# A nanobody against a HicA family toxin

The target is a bacterial HicA family toxin, part of a type II toxin-antitoxin system. The site spans a face of its β-strands, a loop between them and a neighbouring helix.

Target sequence: MRRRHQRTLERMRAVPTPADIRWAEIASLLNALGVVLVERAGSRVQLVKGSDSIVVHKPHPSPETRRETVRDILRFIERIEG

Starting nanobody: EVQLQASGGGLVQPGGSLRLSCAASGITISTYTMSWYRQAPGKQREVVATILSSGRILYQDSVEGRFTISRDMAKNTVYLQMNSLKPEDTAVYFCNAKSSKYDGENYWGQGTQVTVSS

Co-folded model of the target and the binder:
């Protein structure tokens, strides 16, 4: 995993959860972890690795990811990384 | 050159069925995420069904139970079996192939028209 992705993950783990993490940074990290991002209706995206998945809303029109979404994705990452 | 050739559209009555085909050349579909999208007049293009390289299948809620996505690896072809068609399924249907890799390839086919009218 590249240094940029490590920094993104560290930011997602920060307390309090940052409000300024851009969706593109999280998407890049997820892809590096082998997660496939699948478009769903509306602004929804399904994150898939193996049999695990969650559905989240990607930000629109703002590029910044909501704190709740960051936390949901972090829980998903921790589940798939064991 | 990568080509995705979508076919099988047509005019059908409500309750009818159609089978769309997407024949791929220049790629091997087993390593791609294959999707069907549709676009109705005045609407944004939307995903209908997706089959991941792993074989995992995902459907839009409005078509689940009525549509079936499948692959034939020997023919390098993806299908969409559409049953119990409704007027709201009227759209141009597009085949899409995306690499599962980050920053990977993204290919679109030509659309095929599906019209469901009473």

Numbering is sequential along each chain and follows no antibody scheme. All structures here are models, and every verdict on binding comes from computation rather than experiment.

At the start, the binder's CDR2 lies across the target's strands near Val38 and Val48, while CDR3 meets the helix at Ser28 and Asn31. From the binder's framework, Tyr37 hydrogen-bonds to target Glu39 and Val47 rests against target Arg40. Each candidate makes one substitution in the running best and is compared with it.

## The target's loop and the edge of the strands

Predicted affinity falls after R56G. In CDR2, the binder's Arg56 lies against target Val48 and Ser51 and hydrogen-bonds to Ser53 and the backbone of Gly50 and Asp52. Glycine has no side chain to do this work, and no reliable pose emerges.

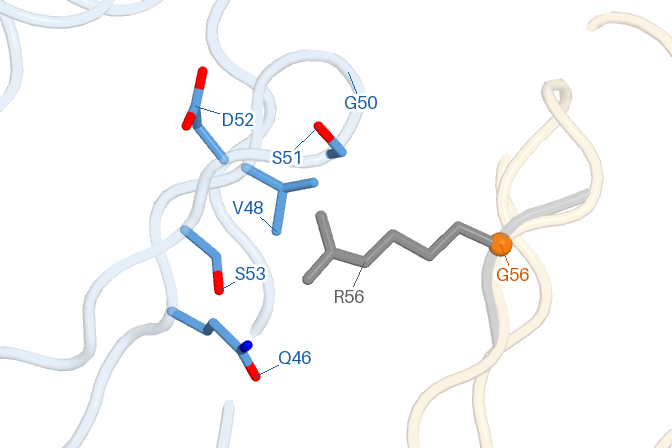
R56G laid onto the earlier pose near target Gly50 to Ser53, with the old side chain gray, the new residue orange and target residues blue. Throughout, dashed lines are the polar contacts of just the one model drawn; some don't hold up in repeat predictions, and the text doesn't count them.

The S100E change seems to help predicted binding. In CDR3, the binder's Ser100 only grazes target Asn31, whereas the longer glutamate reaches Val36 on the strand. The gain may come from its methylene groups covering that valine. S100E joins the running best.

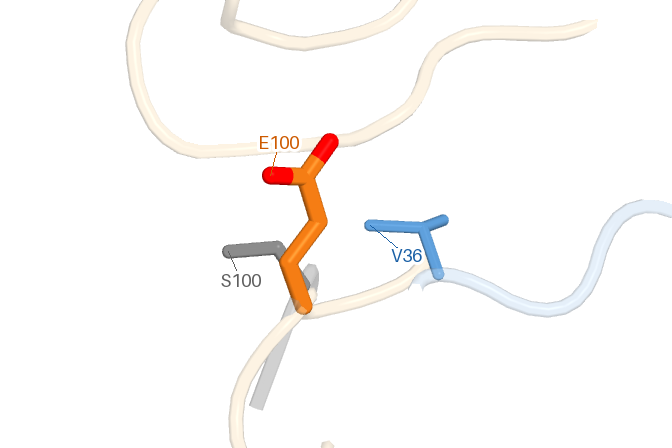
S100E beside target Val36.

The R56H variant is expected to bind the target less well. Histidine is shorter than arginine and keeps no steady contact with the target. The binder shifts, losing the framework contacts with target Glu39 and Arg40. Its Leu58 now touches target Val48 and its Asp61 forms salt bridges with target Arg40 and Arg44, but these evidently do not compensate.

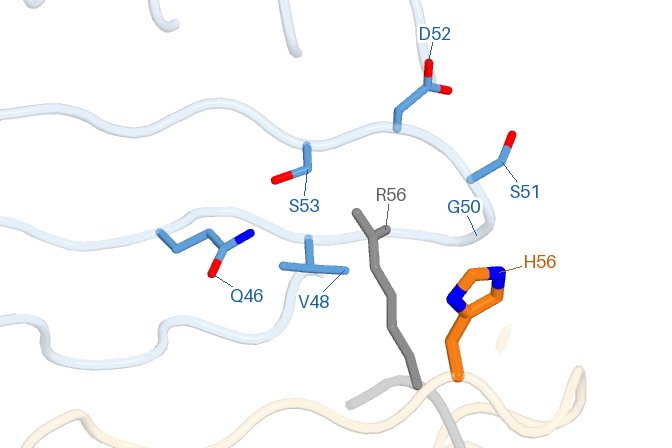
R56H near target Val48 and Gly50 to Ser53.

Predicted affinity drops sharply after R56E, and no dependable pose remains. Arginine donates hydrogen bonds to the backbone of the target's loop, which a carboxylate cannot do. Glutamate also brings negative charge near target Asp52, a likely further penalty.

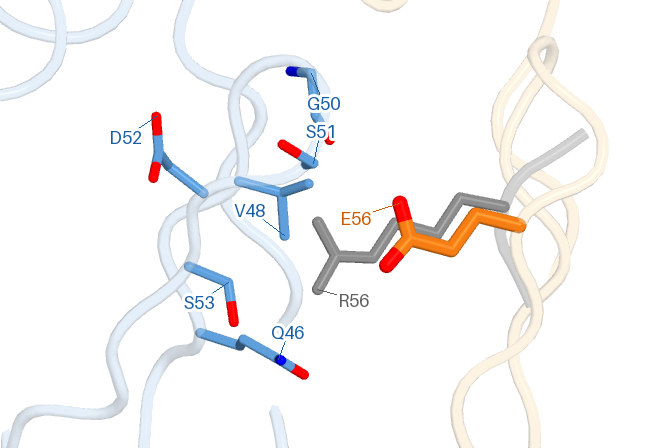
R56E near target Gly50, Ser51, Asp52 and Ser53.

## The strand face and the helix

The L58N change seems to hurt badly in the prediction. The binder's Leu58, in CDR2, sits against target Val38 and Gln46. Asparagine is similar in size but polar, so it probably covers this largely nonpolar patch poorly. The complex has no credible pose.

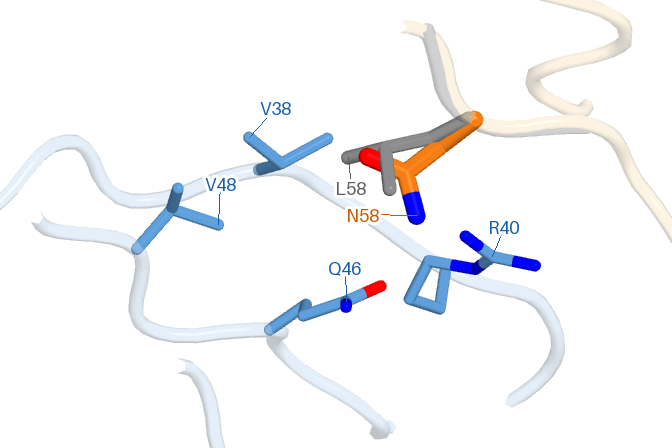
L58N laid onto the earlier pose near target Val38, Gln46 and Val48.

The Y102D variant is predicted to bind more weakly. In CDR3, the binder's Tyr102 touches target His5, Ser28 and Asn31 and hydrogen-bonds to Ser28. Aspartate keeps only the Ser28 interactions, suggesting that the ring's broad coverage matters. The binder's Arg56 also loses its bond to the backbone of target Ser51.

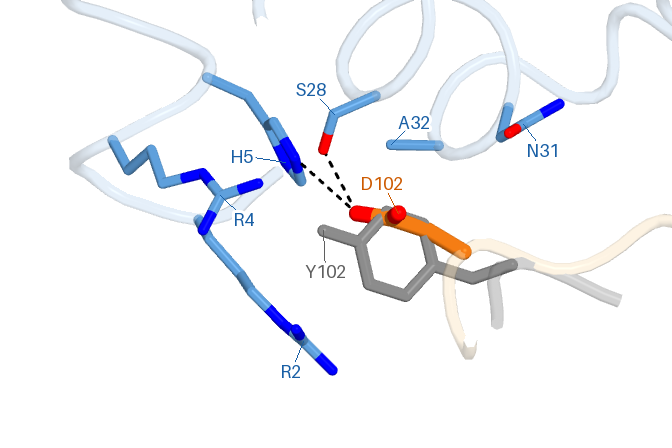
Y102D near target His5, Ser28 and Asn31.

Computed affinity is greatly reduced after L58R, with no trustworthy pose. Arginine has a nonpolar stem, but it brings a charged tip to the spot where leucine covers target Val38. Burying that charge, close to target Arg40, is probably costly.

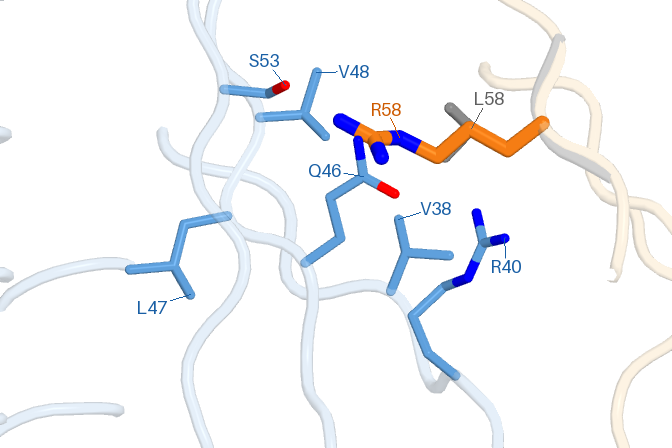
L58R laid onto the earlier pose near target Val38, Arg40 and Gln46.

The L52F change appears to weaken modelled binding. The binder's Leu52, in CDR2, contacts target Val36 and Val48, and phenylalanine reaches both as well. However, the binder moves: Tyr37 leaves target Glu39, Val47 trades target Arg40 for Val36 and Val38, and Leu58 gains target Val48. The ring may be too bulky for the original fit.

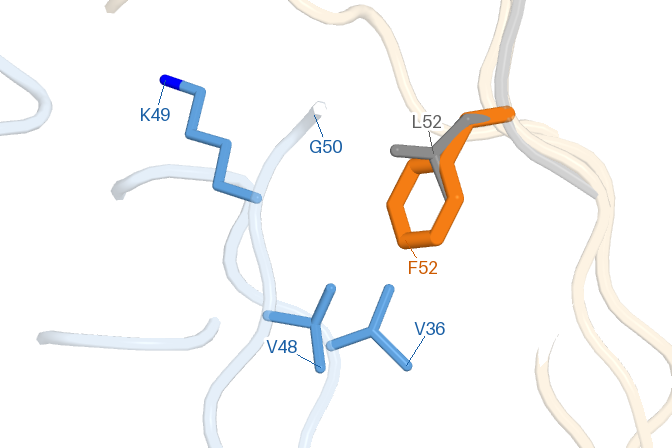
L52F near target Val36 and Val48, with the old binder laid onto the new pose.

The T50M variant is predicted to bind worse. The binder's Thr50, also in CDR2, rests on target Val38, and methionine extends to Val36 too. Again the pose shifts and the framework contacts with target Glu39 and Arg40 are lost, despite gains that include a salt bridge from binder Asp61 to Arg40. A longer side chain seems to fit here only by displacing the binder.

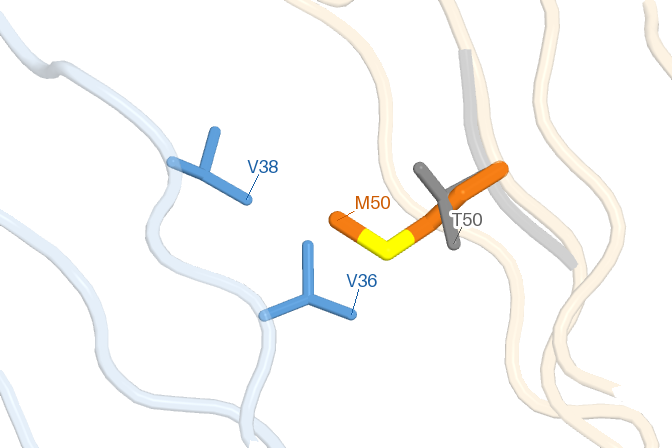
T50M near target Val36 and Val38, with the old binder laid onto the new pose.

## The target's loop and the binder's CDR1

Predicted affinity is much lower after R56Y, and no convincing pose is found. Tyrosine offers a nonpolar ring, but its hydroxyl probably cannot replace the guanidinium's hydrogen bonds along the backbone of target Gly50, Ser51 and Asp52.

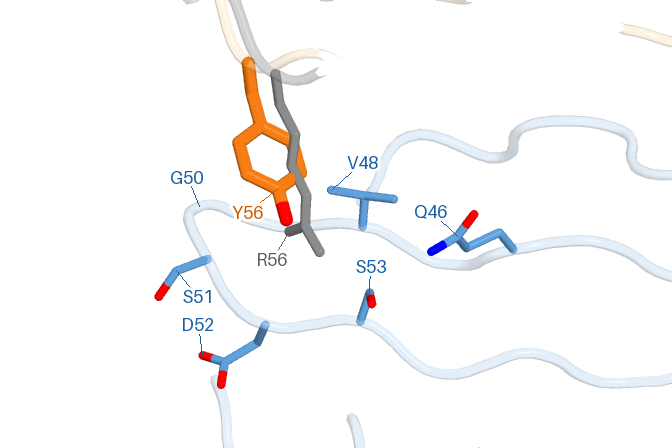
R56Y near target Val48 and Gly50 to Ser53.

The I29V change seems to do little to predicted binding. Neither isoleucine nor valine at this CDR1 position makes lasting contact with the target, so removing a methyl group plausibly goes unnoticed. The running best keeps Ile29.

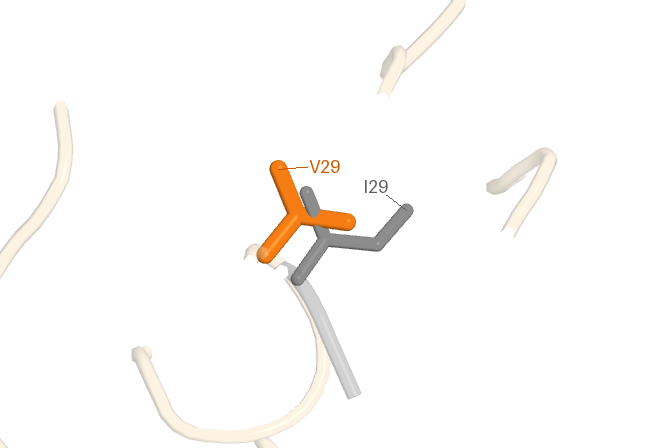
I29V, with no target residue close enough to be drawn.

## CDR2 across the strands and loop

The L58S variant is expected to bind far worse and yields no reliable pose. Serine is small and polar, and probably leaves target Val38 and Gln46 uncovered. Like asparagine and arginine, it points to a need for hydrophobic bulk here.

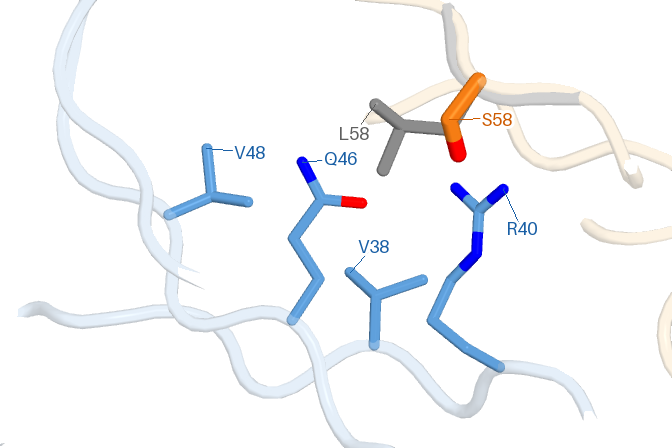
L58S laid onto the earlier pose near target Val38 and Gln46.

Predicted affinity improves after L52I. Isoleucine touches the same target residues as leucine, Val36 and Val48, so the contacts alone do not explain the gain. Its branch nearer the backbone may simply fit more snugly. L52I is carried forward alongside S100E.

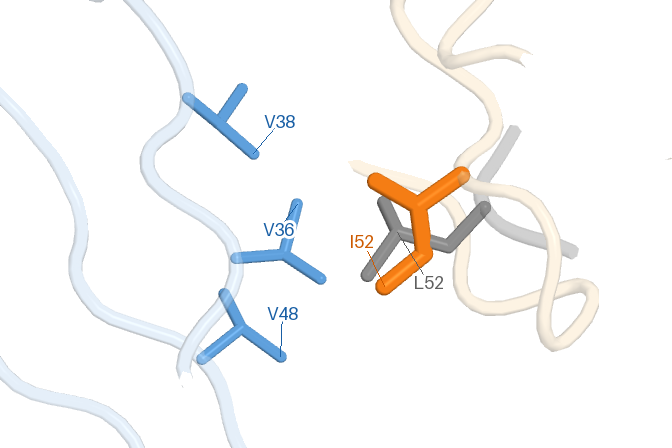
L52I near target Val36, Val38 and Val48.

The L58F change also appears to help modelled binding. Phenylalanine keeps leucine's contacts with target Val38 and Gln46 and adds Val48. The wider nonpolar cover apparently outweighs the loss of the hydrogen bond between binder Arg56 and target Ser53. L58F enters the running best.

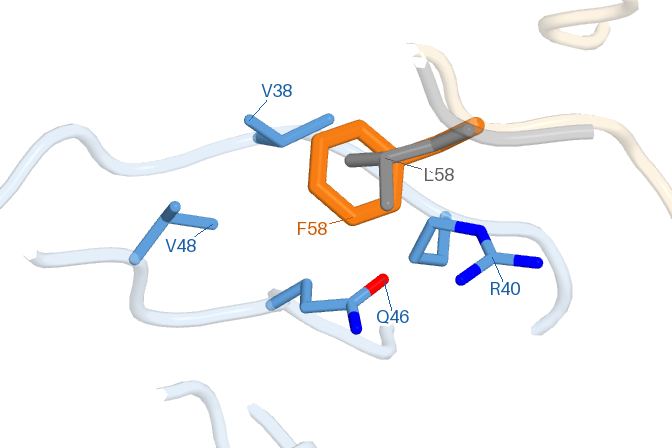
L58F near target Val38, Gln46 and Val48.

The R56G variant, now made with Ile52, Phe58 and Glu100 in place, is again predicted to bind worse. Glycine gives up the contacts with target Val48 and the loop, and binder Tyr102 loses touch with target Ala27. The revised packing nearby does not seem to make arginine dispensable.

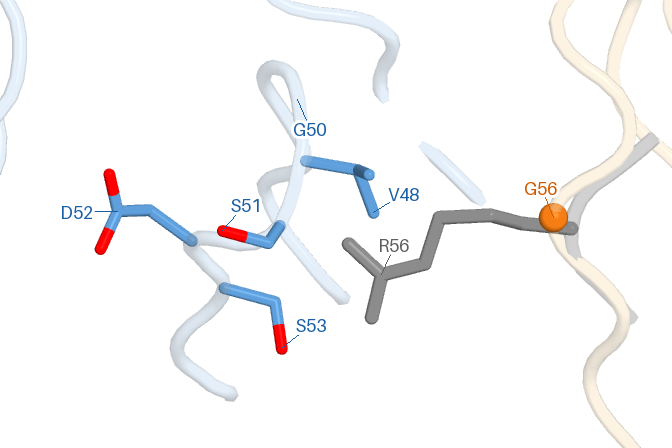
R56G near target Val48, Gly50, Ser51 and Asp52.

Expected affinity falls steeply after T50Y, leaving no credible pose. Tyrosine is much larger than the threonine that sits on target Val38. Taken with methionine, it suggests that this position has little spare room.

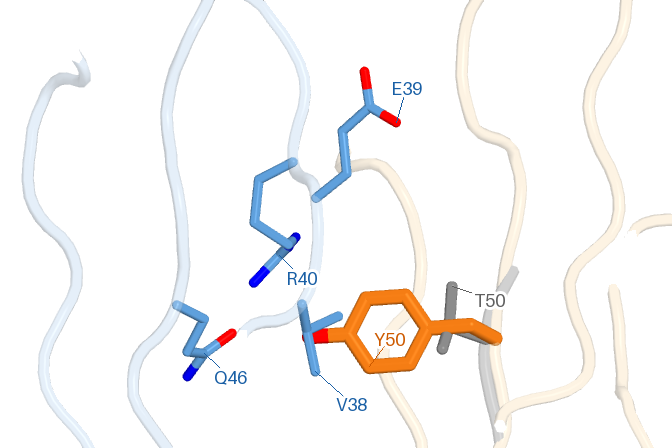
T50Y laid onto the earlier pose near target Val38, Glu39 and Gln46.

The I52Y change seems to hurt predicted binding severely, and no dependable pose results. It replaces a compact side chain on target Val36 and Val48 with a long, polar-tipped ring. As with phenylalanine, crowding is the likely cause.

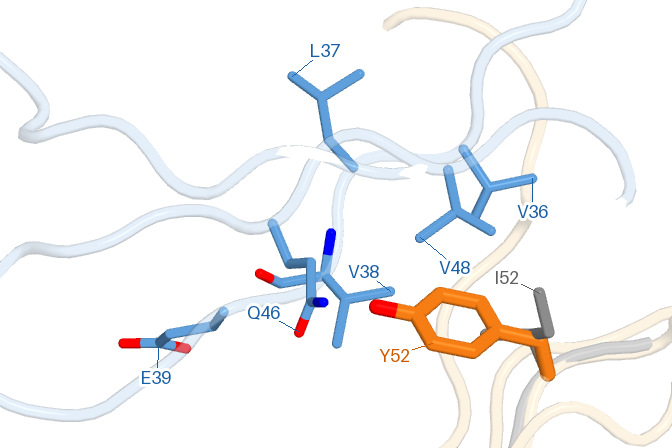
I52Y laid onto the earlier pose near target Val36, Val38 and Val48.

The I52S variant is computed to bind less well. Serine loses both target valines, and the binder adopts a different pose in which Ser52 touches target Gly50 and hydrogen-bonds to its backbone. That polar contact seems a poor exchange for the hydrophobic fit.

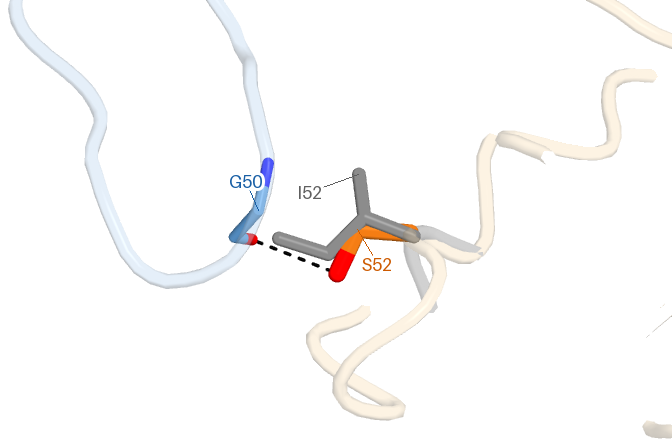
I52S near target Gly50, with the old binder laid onto the new pose.

## The base of CDR3

Predicted affinity is far lower after K98Q. The binder's Lys98 has no steady target contact, and glutamine only brushes target Gly34. The pose shifts and binder Tyr102 loses target Ala27. These contacts do not account for so large a drop, though lysine might help hold CDR3 in shape.

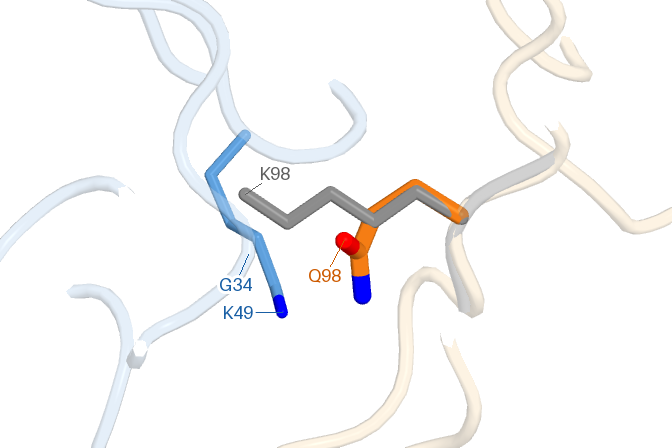
K98Q near target Gly34 and Lys49, with the old binder laid onto the new pose.

## The whole interface

The best design overall is L52I + L58F + S100E. It is predicted to bind far better than the starting nanobody, although confidence in its modelled interface is only moderate.

Final sequence: EVQLQASGGGLVQPGGSLRLSCAASGITISTYTMSWYRQAPGKQREVVATIISSGRIFYQDSVEGRFTISRDMAKNTVYLQMNSLKPEDTAVYFCNAKSEKYDGENYWGQGTQVTVSS

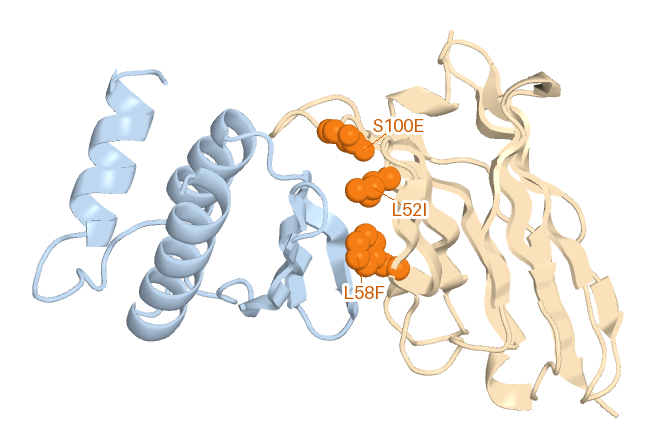
The final complex, with the target pale blue, the binder pale orange and the side chains that differ from the start as orange spheres.

The predictions favor a binder that covers the target's Val36, Val38 and Val48 with side chains of well-matched size. That means a small residue such as threonine at binder position 50, a branched aliphatic one at 52, preferably isoleucine, and a larger hydrophobic one at 58, preferably phenylalanine.

Around this patch, they favor Arg56 to bond with the backbone of the target's loop, Glu100 to reach target Val36, and Tyr102 to spread along the helix from Ala24 to Asn31. The binder's Tyr37, Val47 and Tyr59 hold target Glu39 and Arg40 in the model, though none is varied here.

The changes to avoid, on these predictions, are bulk at 50, rings or serine at 52, polar or charged residues at 58, and aspartate at 102. Arg56 is best kept, and so is Lys98, despite its lack of steady contact with the target.